# Mutating a helical minibinder against TsaE

The target was the bacterial tRNA threonylcarbamoyladenosine biosynthesis protein TsaE: MTKHTLTLHEDELEKIIALLDKNIQDRDVVVLLQGDLASGKTTLVQNYLKYNEIQSEVTSPTFCLQNVYDGDIYHYDVYNKTLEEFISLGLLEEFEKKGIHFVEWGDDTLVELLTSYGFDIIKIKIEKLENKRRYTIYA

The starting binder had 78 residues: MTLEELQARARELEAEVRRMQPDLHAEKRRRKAARARHGQDYPHPEASRQELLRMLYPALPVLERLQATRERIEAALQ

Predicted starting complex, target first:
Amino acid sequence: MTKHTLTLHEDELEKIIALLDKNIQDRDVVVLLQGDLASGKTTLVQNYLKYNEIQSEVTSPTFCLQNVYDGDIYHYDVYNKTLEEFISLGLLEEFEKKGIHFVEWGDDTLVELLTSYGFDIIKIKIEKLENKRRYTIYA
Amino acid sequence: MTLEELQARARELEAEVRRMQPDLHAEKRRRKAARARHGQDYPHPEASRQELLRMLYPALPVLERLQATRERIEAALQ
Repeated sequence: MTKHTLTLHEDELEKIIALLDKNIQDRDVVVLLQGDLASGKTTLVQNYLKYNEIQSEVTSPTFCLQNVYDGDIYHYDVYNKTLEEFISLGLLEEFEKKGIHFVEWGDDTLVELLTSYGFDIIKIKIEKLENKRRYTIYA
Repeated sequence: MTLEELQARARELEAEVRRMQPDLHAEKRRRKAARARHGQDYPHPEASRQELLRMLYPALPVLERLQATRERIEAALQ
């Protein structure tokens, strides 16, 4: 995977969205978002829709299987799920649908499993710093 | 283990994953073709989910060991 790092203030989020769009290139892709609680995972999805002029309201999908947004955009939270639970819930079949799949909390074992199964994967690590966020894209 | 031993172990585990990939990729292509023929909302029956789990279970312990080995390599390089 190719690695790229950006350290951004809150008013610079379009820069990370532009880089993400460059790496997506209109493919069907799974975007795994890694970071501590309140690091900005859901905010990244909100800004992705905003800067791509998609009107759907973004909320955290913590309590449901998935949120579905306009433009074939899907949003998942896999916090506290084992890989067996993930597969048994049918989430892998959902990832096969056309579009962009944002996954909050996916660990590196999930990344490797999905890559080995043949999905196109982008991983984004988000670290909250003092008054900035550091984004590391692996594509 | 030394850094060199960890790196050799990671290469062995990566090779083991690569040997599994042709079957995994073929299954993904088959499922994609089924959706193209029957529509994006084509349901996968529970038996198909169990088959997928059976195919992926041999890979899971290898992937877990590979990630643990990579973490040790990263720590040794810090």

The binder laid two helices across a largely helical face of TsaE. There, the target offered hydrophobic Leu83, Ile87, Leu92, Leu113 and Tyr117, along with acidic Glu84, Glu93, Glu96 and Glu112. Every structure and binding effect described here was computed, not measured.

## Gln40→Asp

Gln40→Asp was predicted to make a better binder than the starting sequence. In the binder's loop, Gln40 had hydrogen-bonded to the target's Tyr74 and Lys98 backbone and touched Lys97. Aspartate kept no lasting contact, so the contacts do not explain the gain, though attraction to those lysines may have helped. This became the working design.

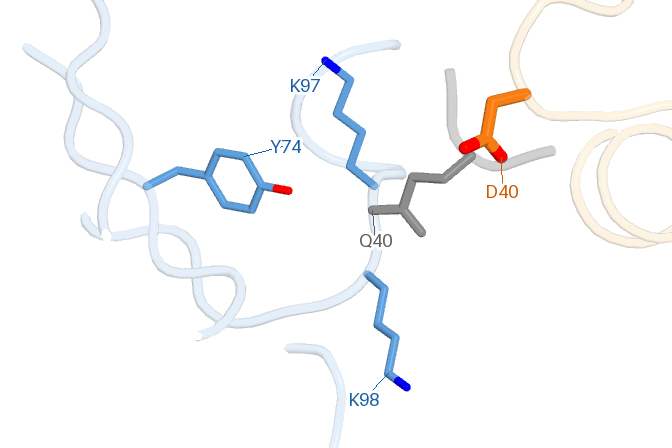
Gln40→Asp near Tyr74, Lys97 and Lys98, with the old side chain gray, the new one orange and target residues blue. These views use one predicted model apiece and draw its polar contacts as dashes; some don't hold up in repeat predictions, and the text doesn't count them.

## Val17→Thr/Ser48→Leu/Leu60→Met

One would expect this mutant to bind far more weakly than the working design. No reliable binding mode emerged. Val17 had only grazed the target, but in helix 2, Ser48 had hydrogen-bonded to the target's Glu93 and Leu60 had nestled against Leu83, Glu84 and Ile87. Losing the hydroxyl or reshaping that hydrophobic contact could each have been costly.

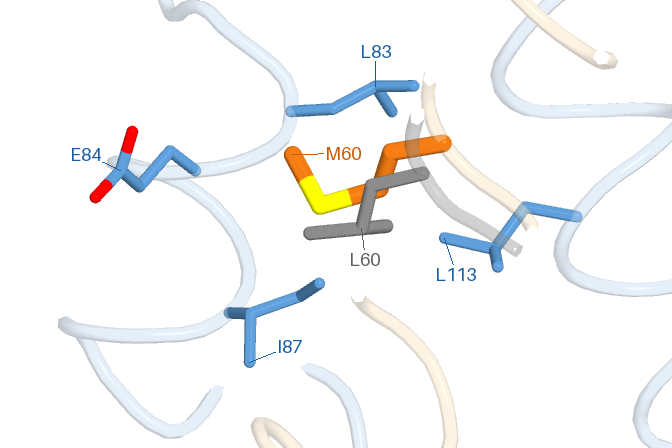
Leu60→Met beside the target's Leu83, Glu84, Ile87 and Leu113.

## Arg31→Glu/Arg49→Gln/Leu60→Glu

The estimated affinity fell far below the working design's, and the model could not settle on a placement. Arg31 had formed salt bridges with the target's Glu93 and Glu96, while Arg49 had hydrogen-bonded to its Ser88 backbone. Removing positive charges and adding negative ones probably suited this acidic face poorly.

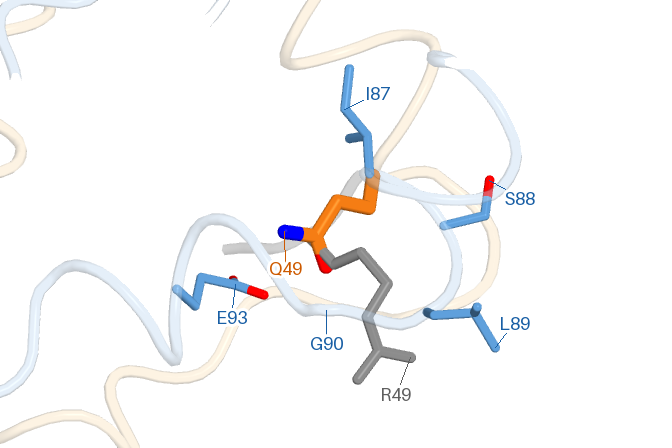
Arg49→Gln, overlaid on the earlier pose, near the target's Ser88, Gly90 and Glu93.

## Leu24→Phe/Lys28→Gln/Leu52→Gln

Predicted affinity was compromised here. Phe24 kept leucine's contacts with the target's Ser116 and Tyr117. However, Gln28 lost Gly118 and Phe119, and Gln52 held Leu92 but lost Tyr117. Thinner nonpolar cover around that tyrosine may explain the decline.

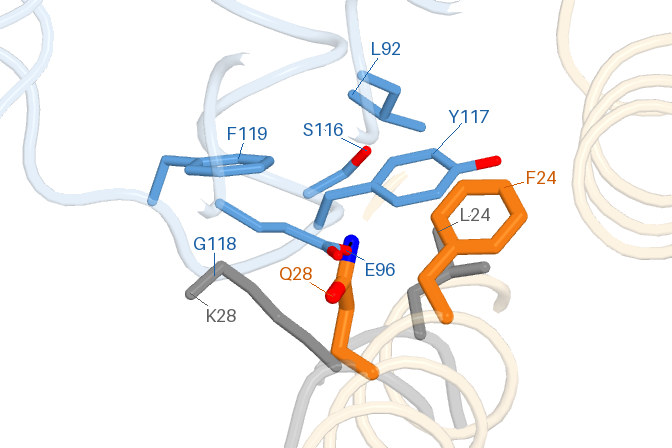
Leu24→Phe and Lys28→Gln around the target's Ser116, Tyr117, Gly118 and Phe119.

## Lys28→Arg/Arg31→Leu/Leu60→Tyr

Computed binding was much lower for this combination, which had no dependable docked structure. Leucine could not replace Arg31's salt bridges or its hydrogen bond to the target's Tyr117. The larger side chains at 28 and 60 may also have fitted badly.

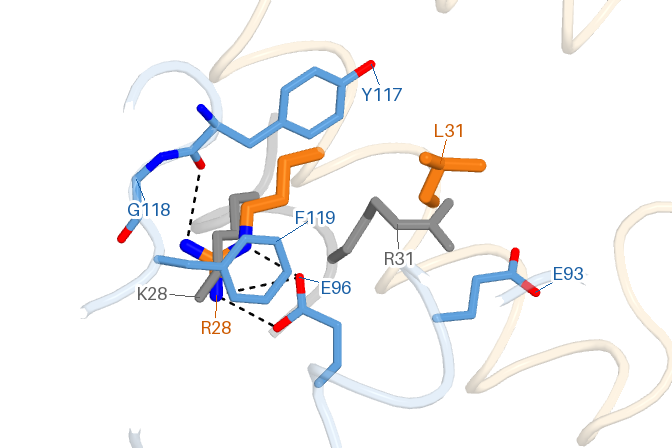
Lys28→Arg and Arg31→Leu near the target's Glu93, Glu96 and Tyr117.

## Arg49→Lys

Arg49→Lys was predicted to leave a far poorer binder, with no convincing pose. Arginine had lain along the target's Ser88, Leu89 and Gly90 while hydrogen-bonding to the Ser88 backbone. Since lysine preserved the charge, arginine's reach and flat, hydrogen-bonding guanidinium group probably mattered.

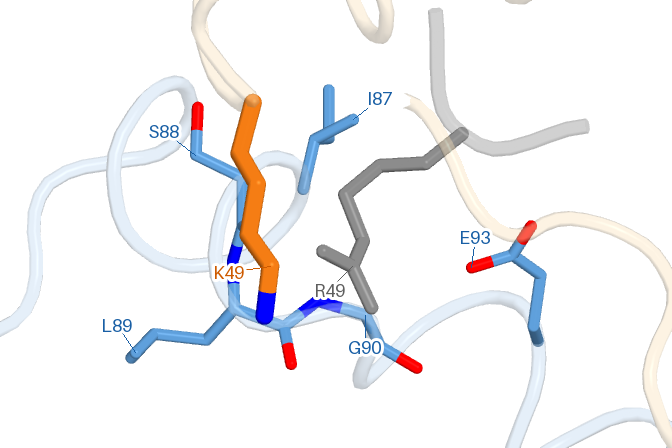
Arg49→Lys, overlaid on the earlier pose, beside the target's Ser88, Leu89, Gly90 and Glu93.

## Leu53→Lys/Tyr57→Phe

One would expect this pair to bind much more tightly than the working design. Tyr57 had held no stable contact, whereas Phe57 rested against the target's Glu84 and Ile87. Position 53 moved from Ile87 to Ser88, and Arg49 added side-chain packing with Glu93. Dropping the hydroxyl may have let the ring settle, although neither mutation was tested alone. Both were carried forward.

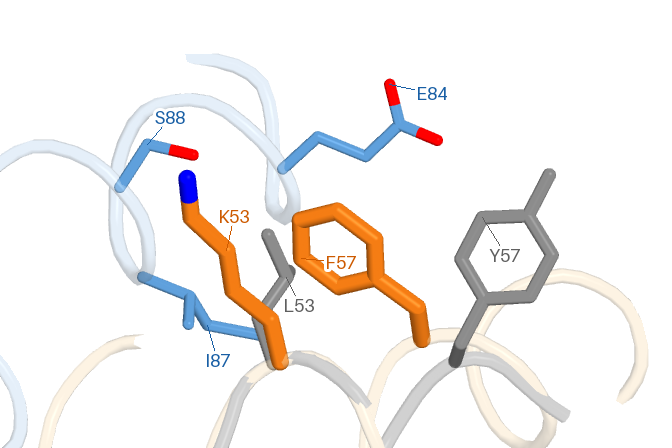
Leu53→Lys and Tyr57→Phe with the target's Glu84, Ile87 and Ser88.

## Lys28→Met/Leu60→Glu

Affinity was estimated to be far lower than the updated working design's, and the pose became uncertain. Lys28 had lain against the target's Tyr117 through Phe119, a role methionine might plausibly fill. The likelier problem was Glu60, a charge placed among Leu83, Ile87 and acidic Glu84.

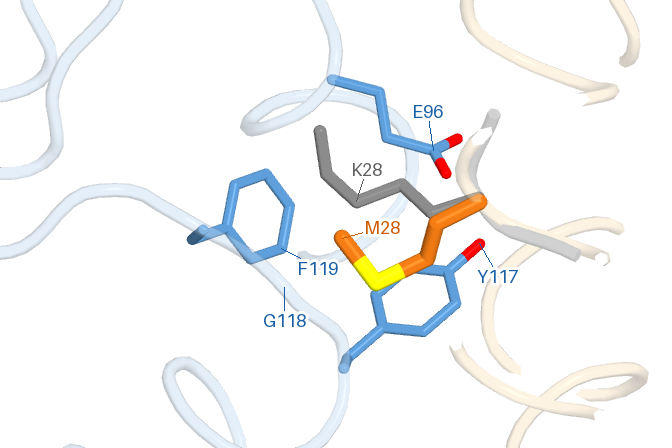
Lys28→Met, overlaid on the earlier pose, near the target's Tyr117, Gly118 and Phe119.

## Leu56→Val/Phe57→Met

Modelled affinity was severely compromised. Val56 kept the target's Ile87 and added Leu92, but Met57 touched only Glu84, and Lys53 shifted from Ser88 to Ile87. A shorter side chain and a flexible one may have covered Ile87 less snugly than leucine and a ring.

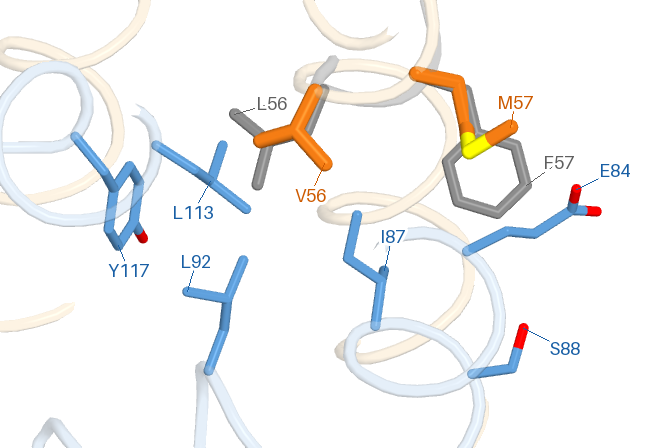
Leu56→Val and Phe57→Met near the target's Glu84, Ile87 and Leu92.

## Arg49→Ser/Leu52→Ile/Leu56→Tyr

Predicted binding dropped sharply, leaving no trustworthy complex. Serine was too short to reproduce Arg49's bonds to the target's Ser88 and Glu93. The other mutations reshaped helix 2's contacts with Leu92, Tyr117 and Ile87, possibly adding to the loss.

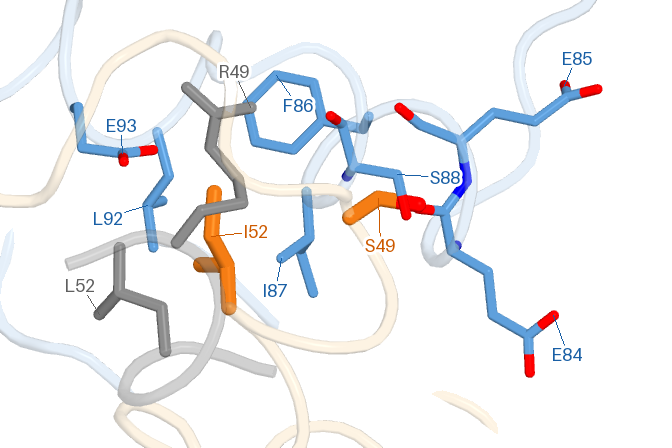
Arg49→Ser and Leu52→Ile, overlaid on the earlier pose, near the target's Ser88, Leu92 and Glu93.

## Gln21→Asn/Phe57→Tyr/Glu64→Pro

These mutations were predicted to make a much poorer binder. Asn21 lost glutamine's hydrogen bond to the target's Ser116, Tyr57 let go of Glu84 and Ile87, and Arg49 lost its bond to Ser88. Pro64 touched Thr109, but proline lacks a backbone NH and may have strained helix 2.

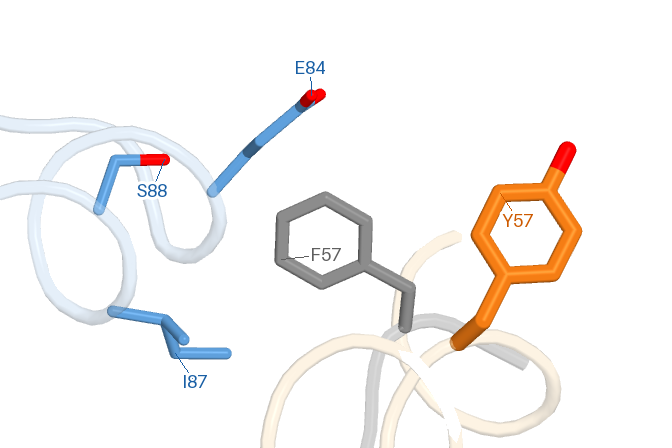
Phe57→Tyr beside the target's Glu84, Ile87 and Ser88.

## His25→Arg/Glu27→Met/Lys28→Phe

One would expect tighter binding from this helix 1 mutant than from the working design. Arg25 kept histidine's hydrogen bonds to the target's Thr115 and Ser116 backbone. Met27 reached Tyr117, which Glu27 had no longer held, and Phe28 took over lysine's contacts with Tyr117 through Phe119. Nearby, the binder's Lys32 gained a salt bridge to Asp28 and a bond to the Glu96 backbone. Better hydrophobic cover of Tyr117 may have contributed, and all three mutations were kept.

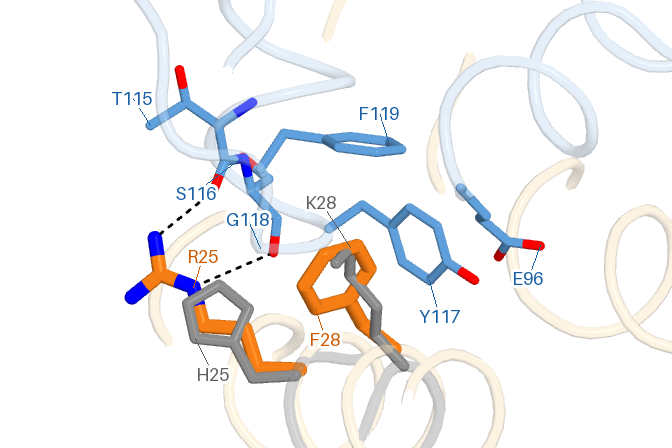
His25→Arg and Lys28→Phe along the target's Thr115 through Phe119.

## Arg35→Glu

Estimated affinity was far below that of the new working design. Arg35 had formed a salt bridge with the target's Glu96 and a hydrogen bond to the Glu93 backbone. Glutamate merely brushed Glu96, and the reversal probably turned attraction into repulsion.

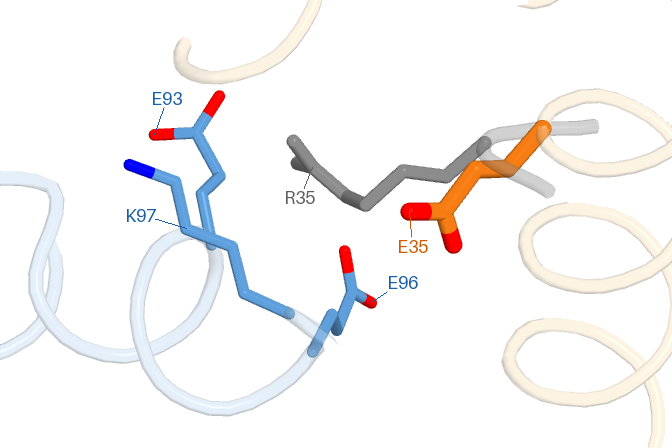
Arg35→Glu near the target's Glu93, Glu96 and Lys97.

## Arg31→Gln/Pro45→Val

Predicted affinity suffered heavily. Gln31 lost arginine's salt bridge to the target's Glu96 and hydrogen bond to Tyr117, while the binder's Lys32 and Ser48 also lost their polar bonds. Pro45 had hardly touched the target, making Arg31 the likelier cause, though valine could have altered helix 2.

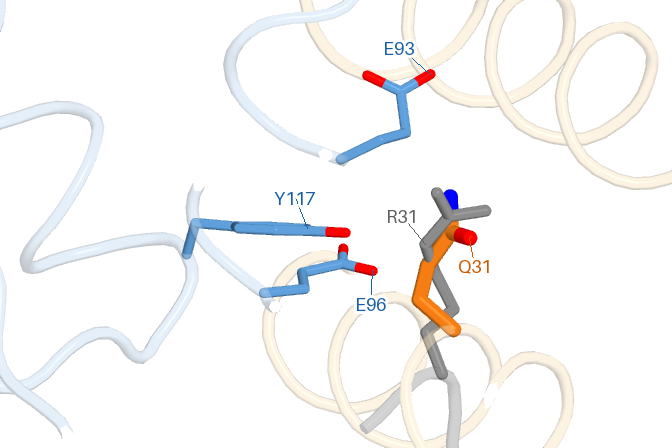
Arg31→Gln with the target's Glu93, Glu96 and Tyr117.

## Gln21→Ile

For Gln21→Ile, computed binding held about steady. Isoleucine gave up the hydrogen bond to the target's Ser116 but still touched it, and Leu24 joined in, suggesting the bond was dispensable. The working design kept glutamine.

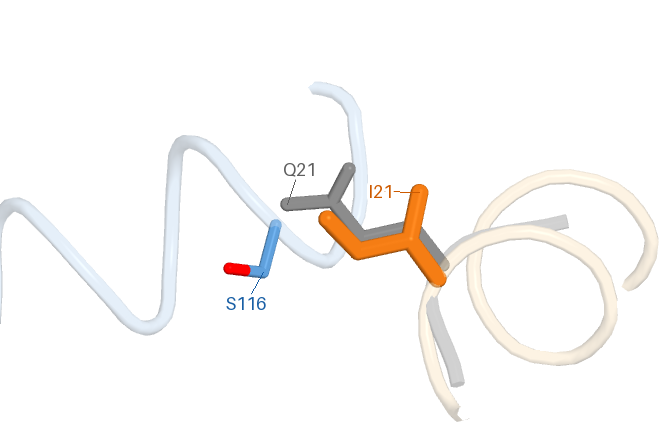
Gln21→Ile beside the target's Ser116.

## Leu24→Asn/Met27→Gln/Leu63→Phe

This mutant was predicted to be a far poorer binder. Asn24 gained a hydrogen bond to the target's Ser116, but Gln27 scarcely reached Tyr117. Phe63 spread beyond Glu112 and Leu113 to Thr109 and Ser116. The binder shifted, and Gln21, Arg25 and Arg31 lost hydrogen bonds, perhaps through crowding at 63 or more polar surroundings for Tyr117.

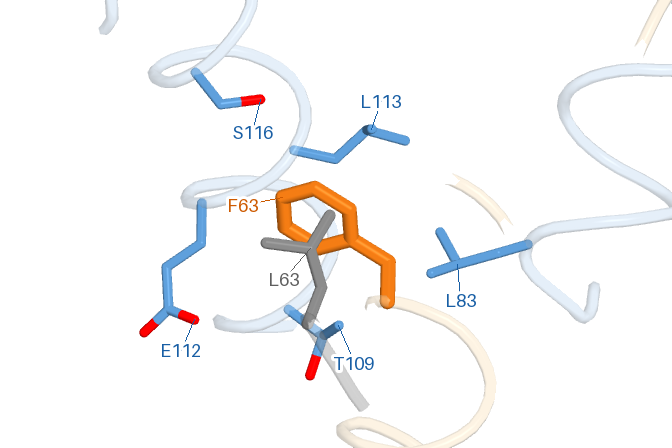
Leu63→Phe among the target's Thr109, Glu112, Leu113 and Ser116.

## What TsaE wants from a binder

The best design carried His25→Arg/Glu27→Met/Lys28→Phe/Gln40→Asp/Leu53→Lys/Tyr57→Phe. It had a confidently modelled interface and was predicted to bind far better than the start.

Its sequence was: MTLEELQARARELEAEVRRMQPDLRAMFRRRKAARARHGDDYPHPEASRQELKRMLFPALPVLERLQATRERIEAALQ

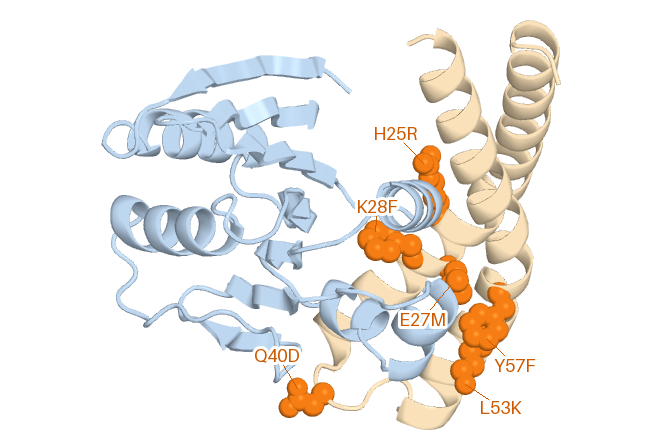
The final complex, with the target pale blue, the binder pale orange and mutated side chains as orange spheres.

The predictions favored arginine at binder positions 31, 35 and 49, facing the target's Glu93, Glu96 and Ser88 backbone. Single mutations gave the clearest evidence: reversing the charge at 35 was very costly, and even lysine could not substitute at 49.

They also favored hydrophobic side chains in two areas: Leu24, Met27, Phe28 and Leu52 around the target's Tyr117, and Leu56, Phe57, Leu60 and Leu63 along Leu83, Ile87 and Leu113. These preferences came from combined mutations and are less certain individually. Position 21 tolerated isoleucine, and position 40 needed no direct contact.

The models argued against acidic residues facing the target's glutamates, polar replacements in the hydrophobic areas, extra bulk at 56, 60 or 63, and proline within helix 2.